# Antibody Fv variants against ribosomal protein uL22

## The starting interface

The starting design is an antibody Fv that sits on helices and adjoining loops of the bacterial large ribosomal subunit protein uL22. All structures and binding effects described here are computed, not measured.

Target: MDVSAQLRFLRHGPRKVRLLADMVRGLDVQKAVSVLLFDPHHPARALKKLIESAAANARHNFQLDAANLYVKQIRVDGGPVLKRMFPRAMGRGAPIRRRTSHITVILGERVARSGKKEEKEKSKQ

Starting design: VH: QVQLVQSGAEVKKPGASVKVSCKAFGYTRGPNLIHWVRQAPGQGLEWVGWILDESDFTRYAQKFQGRVTMTRDTSISTAYMELSRLRSDDTAVYYCARLKYTAGESFLAYWGQGTMVTVSS VL: DIQMTQSPSSVSASVGDRVTIACQASQSVSKYVNWYQQRPGKAPQLLIYKASNLQSGVPSRFSGSGSGTDFTLTINSLQPEDFATYYCQQDLFLPYTFGGGTKLEIK

Backbone model:
């Protein structure tokens, strides 16, 4: 059973967000949250909250135990480049460009992936 | 399989710096994340920090903040740990280690052979 | 930081004995404890991950159990090659922390 959540228009460029996604892809939700909490940067807090939101959705909508959820997939798409005018006294503002990102998180259920599943996956390789 | 090969032993004086390398060979799934762990002679293991990519994403244990710098050269699959302002209590074997990712589980399964760093007058 | 308290600090046992090593975390780490074997002069080698899962290639005489704060590593039918130091480690919270180790001597 997969549960998803999305964050759109995050005001950070996709390169840095993808590095954070790489840090947590495949981890149990508890570990992913802990890793992102250790990182003080704003995109890490945003991704942490997104993962927590997906876990809350899984619990609320499907009665899934958050302790058995893992980050199955994270996709980071480039969003629009936002233009902002920097205000100036008695004159025109200067343009400011900000890259944005869209993040999609999919959580998977691990109950069937205990030690027995690990052994089966290794034997198939 | 994954193999991590570290640079050779170093002898340094107090106040100097040391840079230990860790070259990765072989395939592994998951993020390219290298941890550094040290072990003083006759002592237990101590986590120093980790690096994800090109020093942009590093995290260090508070004890080493300000003295350690971790970097990578992805073109040669090599990570580096540099420890500055060395003291005698920095004498230890320094290991690099990499996570194994299996079905959403992660743990330090791939270890380098260790690099002995001796700090003495 | 989470303190991992390991006991005993050393143990002497004979080949064929059953040995149990305990590890206690200063707060709950769920099931996120790993066990390592370290032979003299060698890097640690993973035995058990996530409290109870055997790493590939580890003999079945090794087993782990526990959750929350209390964890154990058990070696059934001790073999001469099991002479080593054993470490528990939590990997739920950064910084990762290790137990102080248990030195196992074979009589």
């Amino acid at each position: 059973m997969d549960v998803s959540a999305q964050l759109r228009f995050l005001r950070h460029g996709p390169r840095k967000v993808r590095l954070l996604a790489d840090m947590v892809r495949g981890l149990d939700v508890q570990k992913a949250v802990s890793v992102l909490l250790f990182d003080p940067h704003h995109p890490a807090r945003a991704l942490k909250k997104l993962i927590e939101s997906a876990a809350a959705n899984a619990r609320h909508n499907f009665q899934l135990d958050a302790a058995n959820l893992y980050v199955k997939q994270i996709r980071v798409d480039g969003g629009p480049v936002l233009k902002r005018m920097f205000p100036r006294a008695m004159g025109r503002g200067a343009p400011i460009r900000r890259r944005t990102s869209h993040i999609t998180v999919i959580l998977g259920e691990r109950v069937a992936r205990s030690g027995k599943k690990e052994e089966k996956e290794k034997s198939k390789q | 399989q994954v193999q991590l090969v570290q640079s050779g032993a170093e002898v340094k004086k107090p106040g100097a710096s040391v840079k230990v390398s860790c070259k990765a060979f072989g395939y592994t799934r998951g993020p390219n994340l290298i941890h550094w762990v040290r072990q003083a002679p006759g002592q237990g293991l101590e986590w120093v920090g980790w690096i994800l990519d090109e020093s942009d994403f590093t995290r260090y244990a508070q004890k080493f903040q300000g003295r350690v710098t971790m970097t990578r050269d992805t073109s040669i699959s090599t990570a580096y740990m540099e420890l500055s302002r060395l003291r005698s209590d920095d004498t230890a074997v320094y290991y690099c280690a990499r996570l194994k990712y299996t079905a959403g589980e992660s743990f330090l399964a791939y270890w380098g052979q260790g690099t002995m760093v001796t700090v003495s007058s | 930081d989470i303190q991992m308290t390991q006991s005993p600090s050393s143990v002497s046992a004979s080949v064929g004995d059953r040995v149990t090593i305990a590890c206690q975390a200063s707060q709950s780490v769920s099931k996120y404890v790993n066990w390592y074997q370290q032979r003299p002069g060698k890097a640690p080698q993973l035995l058990i991950y996530k409290a109870s899962n055997l790493q590939s290639g580890v003999p079945s005489r090794f087993s782990g159990s526990g959750s929350g704060t209390d964890f154990t590593l058990t070696i059934n039918s001790l073999q001469p090659e099991d002479f080593a130091t054993y470490y528990c480690q939590q990997d739920l919270f950064l910084p990762y922390t290790f137990g102080g180790g248990t030195k196992l001597e074979i009589k």

Binder residues are marked HC (heavy chain) or LC (light chain), and numbering runs sequentially along each chain.

HC P31, W50, L52 and F57 cover a largely hydrophobic patch around target L19, L20 and M23, while the HC CDR3 backbone hydrogen-bonds to target R110. Salt bridges join HC R59 to target D39, LC K50 to target D28, and LC D91 to target K31. Each variant is built on, and compared with, the best design so far, called the working design.

## LC CDR2 and CDR3

Variant LC S56V is predicted to bind on par with the working design. Neither serine nor valine holds a steady target contact at this CDR2 position, which may explain the indifference. Serine stays.

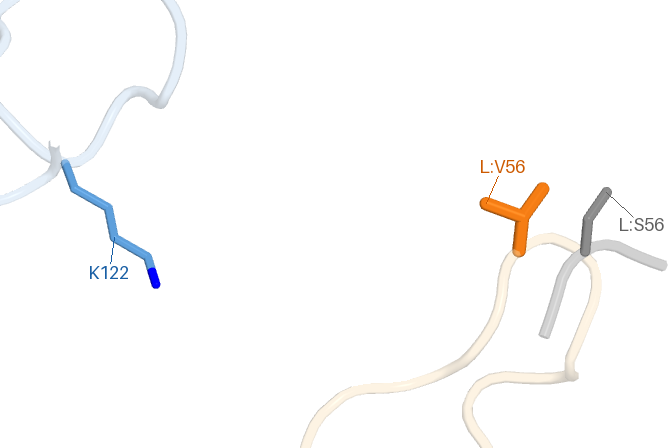
LC S56V and target K122, with the old side chain in gray, the new one in orange and the target in blue. The close-ups each come from a single predicted structure, whose polar contacts are dashed; the discussion ignores those that don't recur across predictions.

The LC D91F variant appears, in the model, to bind far less strongly than the working design. Phenylalanine cannot replace the aspartate's salt bridge to target K31, and it adds considerable bulk. The variant cannot be placed reliably on the target, so this explanation rests on the old contact alone.

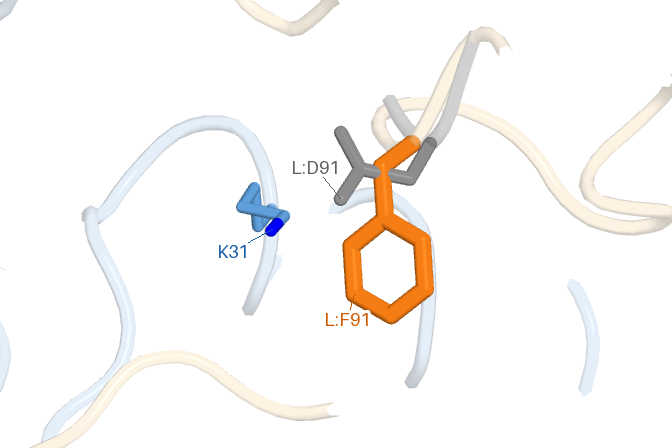
LC D91F beside target K31, with the variant laid onto the earlier design's pose.

## HC CDR2 and other contact loops

The binder with HC D53I is predicted to outbind the working design. The aspartate lay against target L19, whereas the isoleucine has no lasting contact. In a shifted pose, HC W50 meets target F38, HC F57 meets target H42, and HC R59 trades its salt bridge for a hydrogen bond to the target L37 backbone. The benefit therefore seems indirect. HC D53I is carried forward.

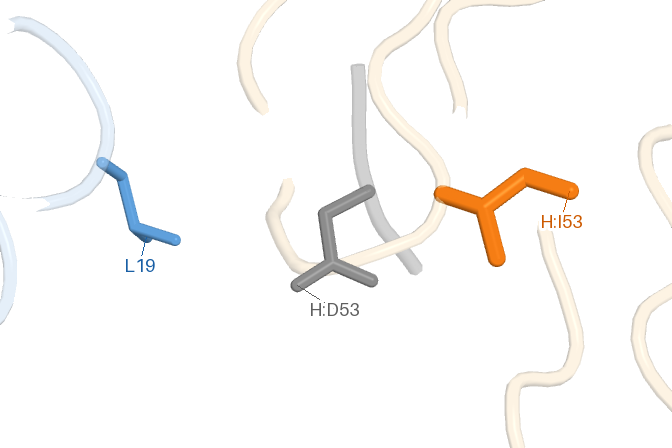
HC D53I with target L19.

Variant HC W50F/G104T is expected to bind more loosely than the working design. The smaller ring at HC 50 keeps target M23 but loses target F38. At HC 104, threonine rests against target R110, which glycine only grazed. The pose moves, and HC F57 leaves target K16 and H42. This variant alone cannot assign the loss to either substitution, and the pair is dropped.

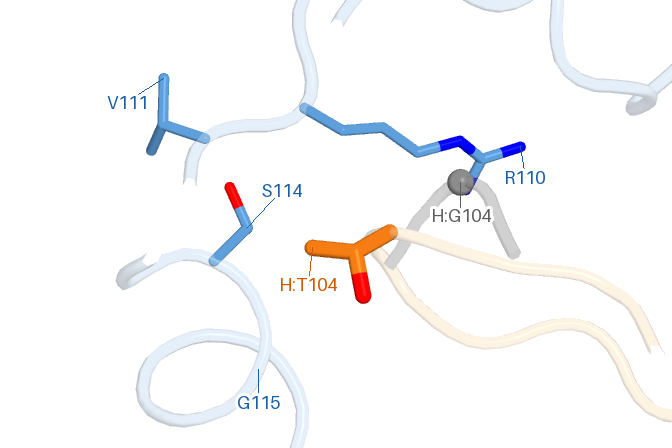
HC G104T with target R110, V111, S114 and G115, the old binder laid onto the new pose.

The model suggests that the HC R59N/LC Y32L variant binds less strongly than the working design. HC N59 preserves the arginine's contacts with target L37 and F38. LC L32 still touches target K31 but, lacking the tyrosine ring and hydroxyl, loses both packing and a hydrogen bond with target D28. That is a plausible cause, though the substitutions are not separated. Neither is kept.

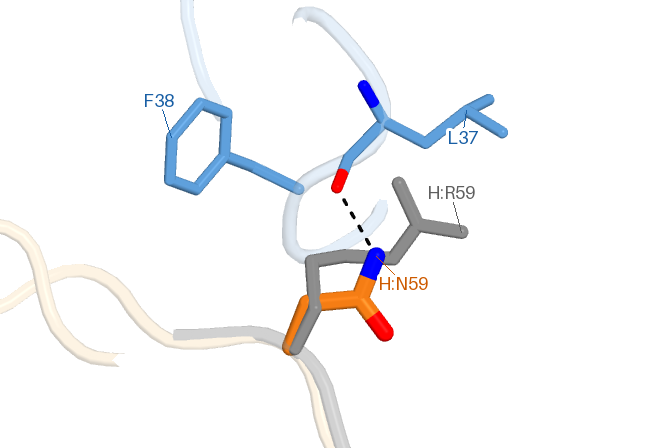
HC R59N with target L37 and F38, the old binder laid onto the new pose.

## LC CDR3 around target K31

The binder with LC D91A is predicted to underperform the working design by a wide margin. The aspartate holds target K31 through a salt bridge and a backbone hydrogen bond, and no dependable pose emerges with alanine. Since a small and a large nonpolar replacement both fare badly, the missing carboxylate is a likelier cause than size.

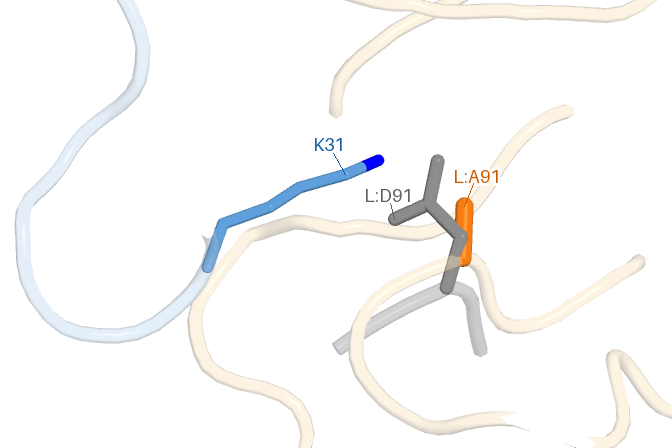
LC D91A with target K31.

Variant LC L92D is computed to bind far more loosely than the working design. The leucine lies across target Q30 and K31, and its backbone hydrogen-bonds to target S34. The variant's placement is uncertain, but a short, charged side chain probably cannot supply the same packing, even with a lysine nearby. LC CDR3 remains unchanged.

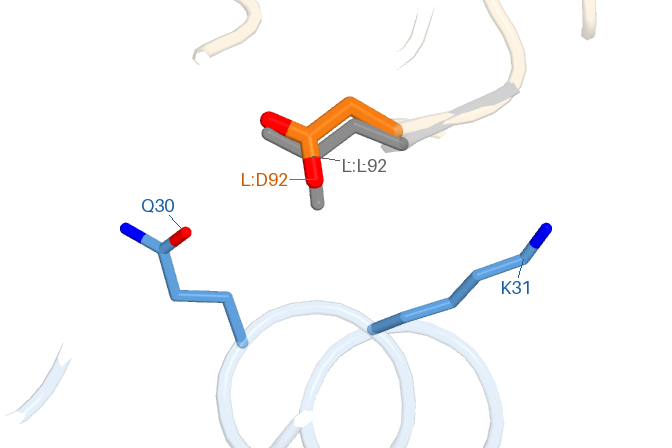
LC L92D with target Q30 and K31, the variant laid onto the earlier design's pose.

## The margins of HC CDR2 and CDR3

In the model, the HC E54Q variant seems to bind less strongly than the working design. Glutamate brushes target R15 and L19, while glutamine makes no steady contact. As the pose shifts, HC F57 loses target H42 and HC R59 loses its bond to target L37. The two side chains are similar in size, so attraction to target R15 may matter. Glutamate stays.

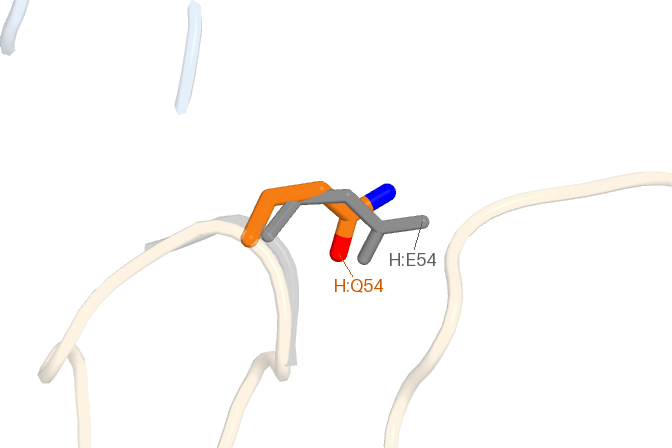
HC E54Q, with the old binder laid onto the new pose and no target residue near enough to draw.

The binder with HC G104T alone is expected to outbind the working design. Like glycine, threonine only skims target G26, L27 and R110. The pose adjusts, bringing HC L33, W50 and E54 against target F38, V35 and L19, respectively, although HC W50 leaves target M23. The branched residue may restrict the loop's flexibility in a useful way. HC G104T is carried forward, and its result points to HC W50F as the liability in the earlier pair.

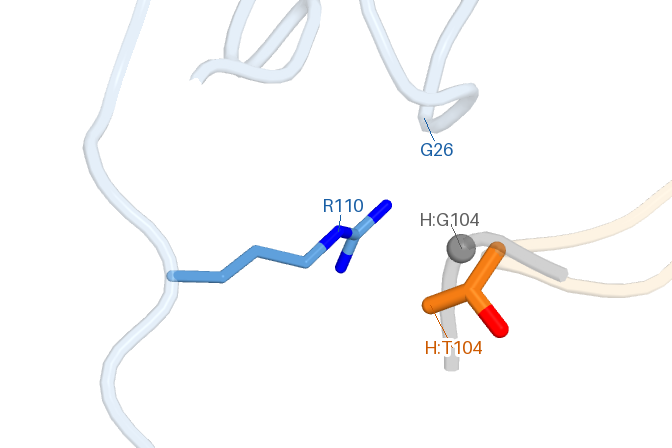
HC G104T with target G26 and R110.

Variant HC L99T is predicted to bind more loosely than the working design. Neither residue touches the target consistently, yet the pose changes. HC P31 and L33 lose target M23, while HC R59 regains its salt bridge to target D39. The leucine may support the loop from within the binder. The variant is set aside.

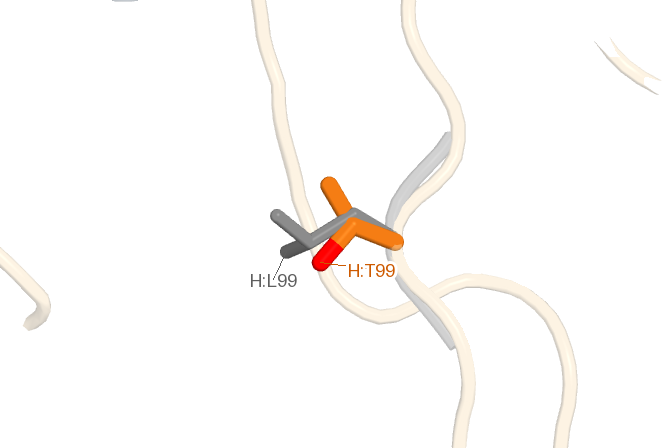
HC L99T, with the old binder laid onto the new pose and no target residue within drawing range.

The HC E105D variant appears, by computation, to bind far less strongly than the working design. Glutamate lightly touches target L27, and the shorter aspartate has no stable contact. In the altered pose, HC L33 loses target M23, and both HC L33 and W50 lose target F38. Charge is conserved, so side-chain reach or loop shape probably matters. Glutamate is retained.

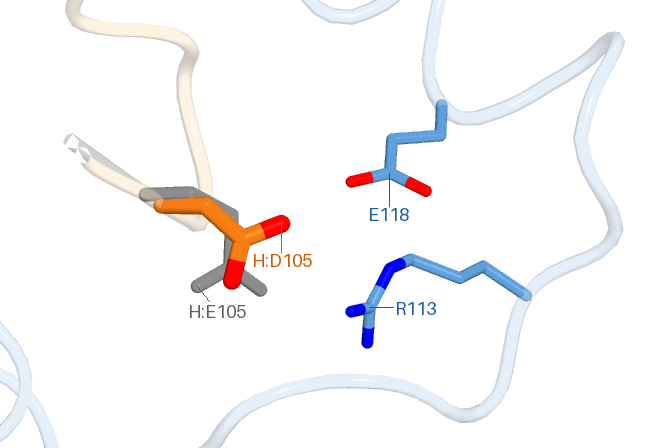
HC E105D with target R113 and E118, the old binder laid onto the new pose.

The binder with HC L99T/E105D is predicted to fall far short of the working design. HC T99 still lacks a steady contact, and HC D105 now sits near target D28, where like charges may repel. HC L33 and W50 lose the same packing as with HC E105D alone. The pair is not kept.

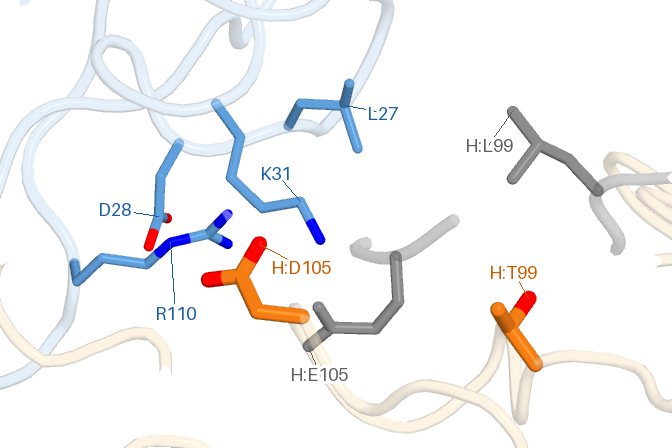
HC L99T/E105D with target L27, D28, K31 and R110.

Variant HC D56H is expected to bind much more loosely than the working design. Both residues only graze target K16, but the pose moves, separating HC L33 from target M23 and LC L94 from target L37. Losing a negative charge near the lysine may contribute, though so light a contact hardly explains the size of the effect. Aspartate stays.

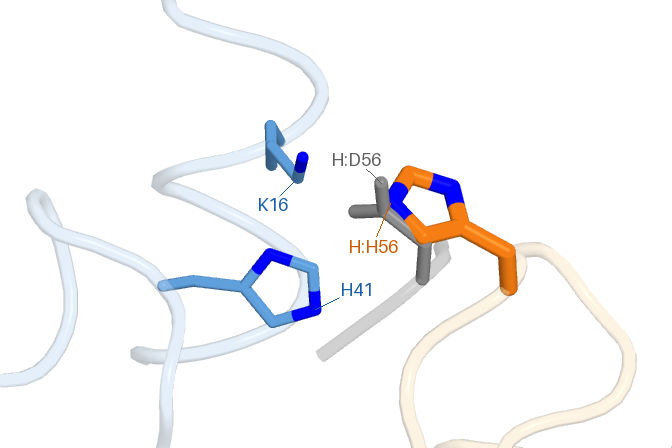
HC D56H with target K16 and H41.

The model indicates that the HC L99T/L108I variant binds more strongly than the working design. Neither position has a steady target contact before or after. Elsewhere, HC F57 exchanges target P43 for target H41 and HC T58 loses a hydrogen bond to target D39, which does not explain the gain. Because HC L99T alone is unfavorable, HC L108I appears to more than compensate, perhaps through packing at the base of CDR3. Both substitutions are carried forward.

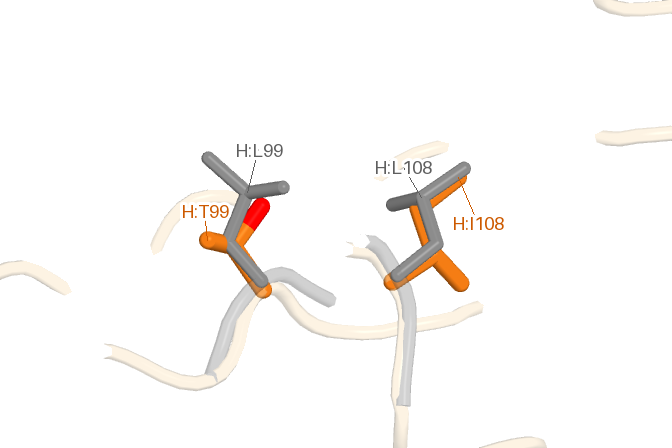
HC L99T/L108I, with no target residue close enough to draw.

## The whole interface

The best design overall carries HC D53I/L99T/G104T/L108I. It is predicted to bind far better than the starting design, and its interface is modelled with confidence.

Final design: VH: QVQLVQSGAEVKKPGASVKVSCKAFGYTRGPNLIHWVRQAPGQGLEWVGWILIESDFTRYAQKFQGRVTMTRDTSISTAYMELSRLRSDDTAVYYCARTKYTATESFIAYWGQGTMVTVSS VL: DIQMTQSPSSVSASVGDRVTIACQASQSVSKYVNWYQQRPGKAPQLLIYKASNLQSGVPSRFSGSGSGTDFTLTINSLQPEDFATYYCQQDLFLPYTFGGGTKLEIK

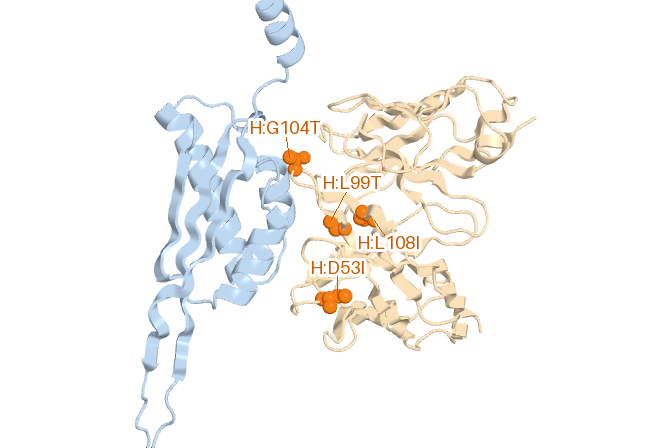
The final complex, with the target in pale blue, the binder in pale orange and side chains that differ from the start as orange spheres.

## What the target wants from a binder

The predictions favor polar partners for target D28 and K31. An acid at LC 91 pairs with the lysine, while LC Y32 and K50 offer the aspartate a hydroxyl and a positive charge. Beside them, leucine at LC 92 covers target Q30. The patch at target L19, L20 and M23 suits nonpolar side chains, supplied by HC P31, L33, L52 and F57 and the ring of HC Y101.

Around this core, the predictions favor isoleucine over aspartate at HC 53, threonine at HC 104, and the acids HC E54, D56 and E105, light as their contacts are. Tryptophan is probably preferable to phenylalanine at HC 50. The changes to avoid are making LC 91 nonpolar, placing an acid at LC 92, neutralizing HC 54 or 56, shortening HC 105, and introducing HC T99 without HC I108.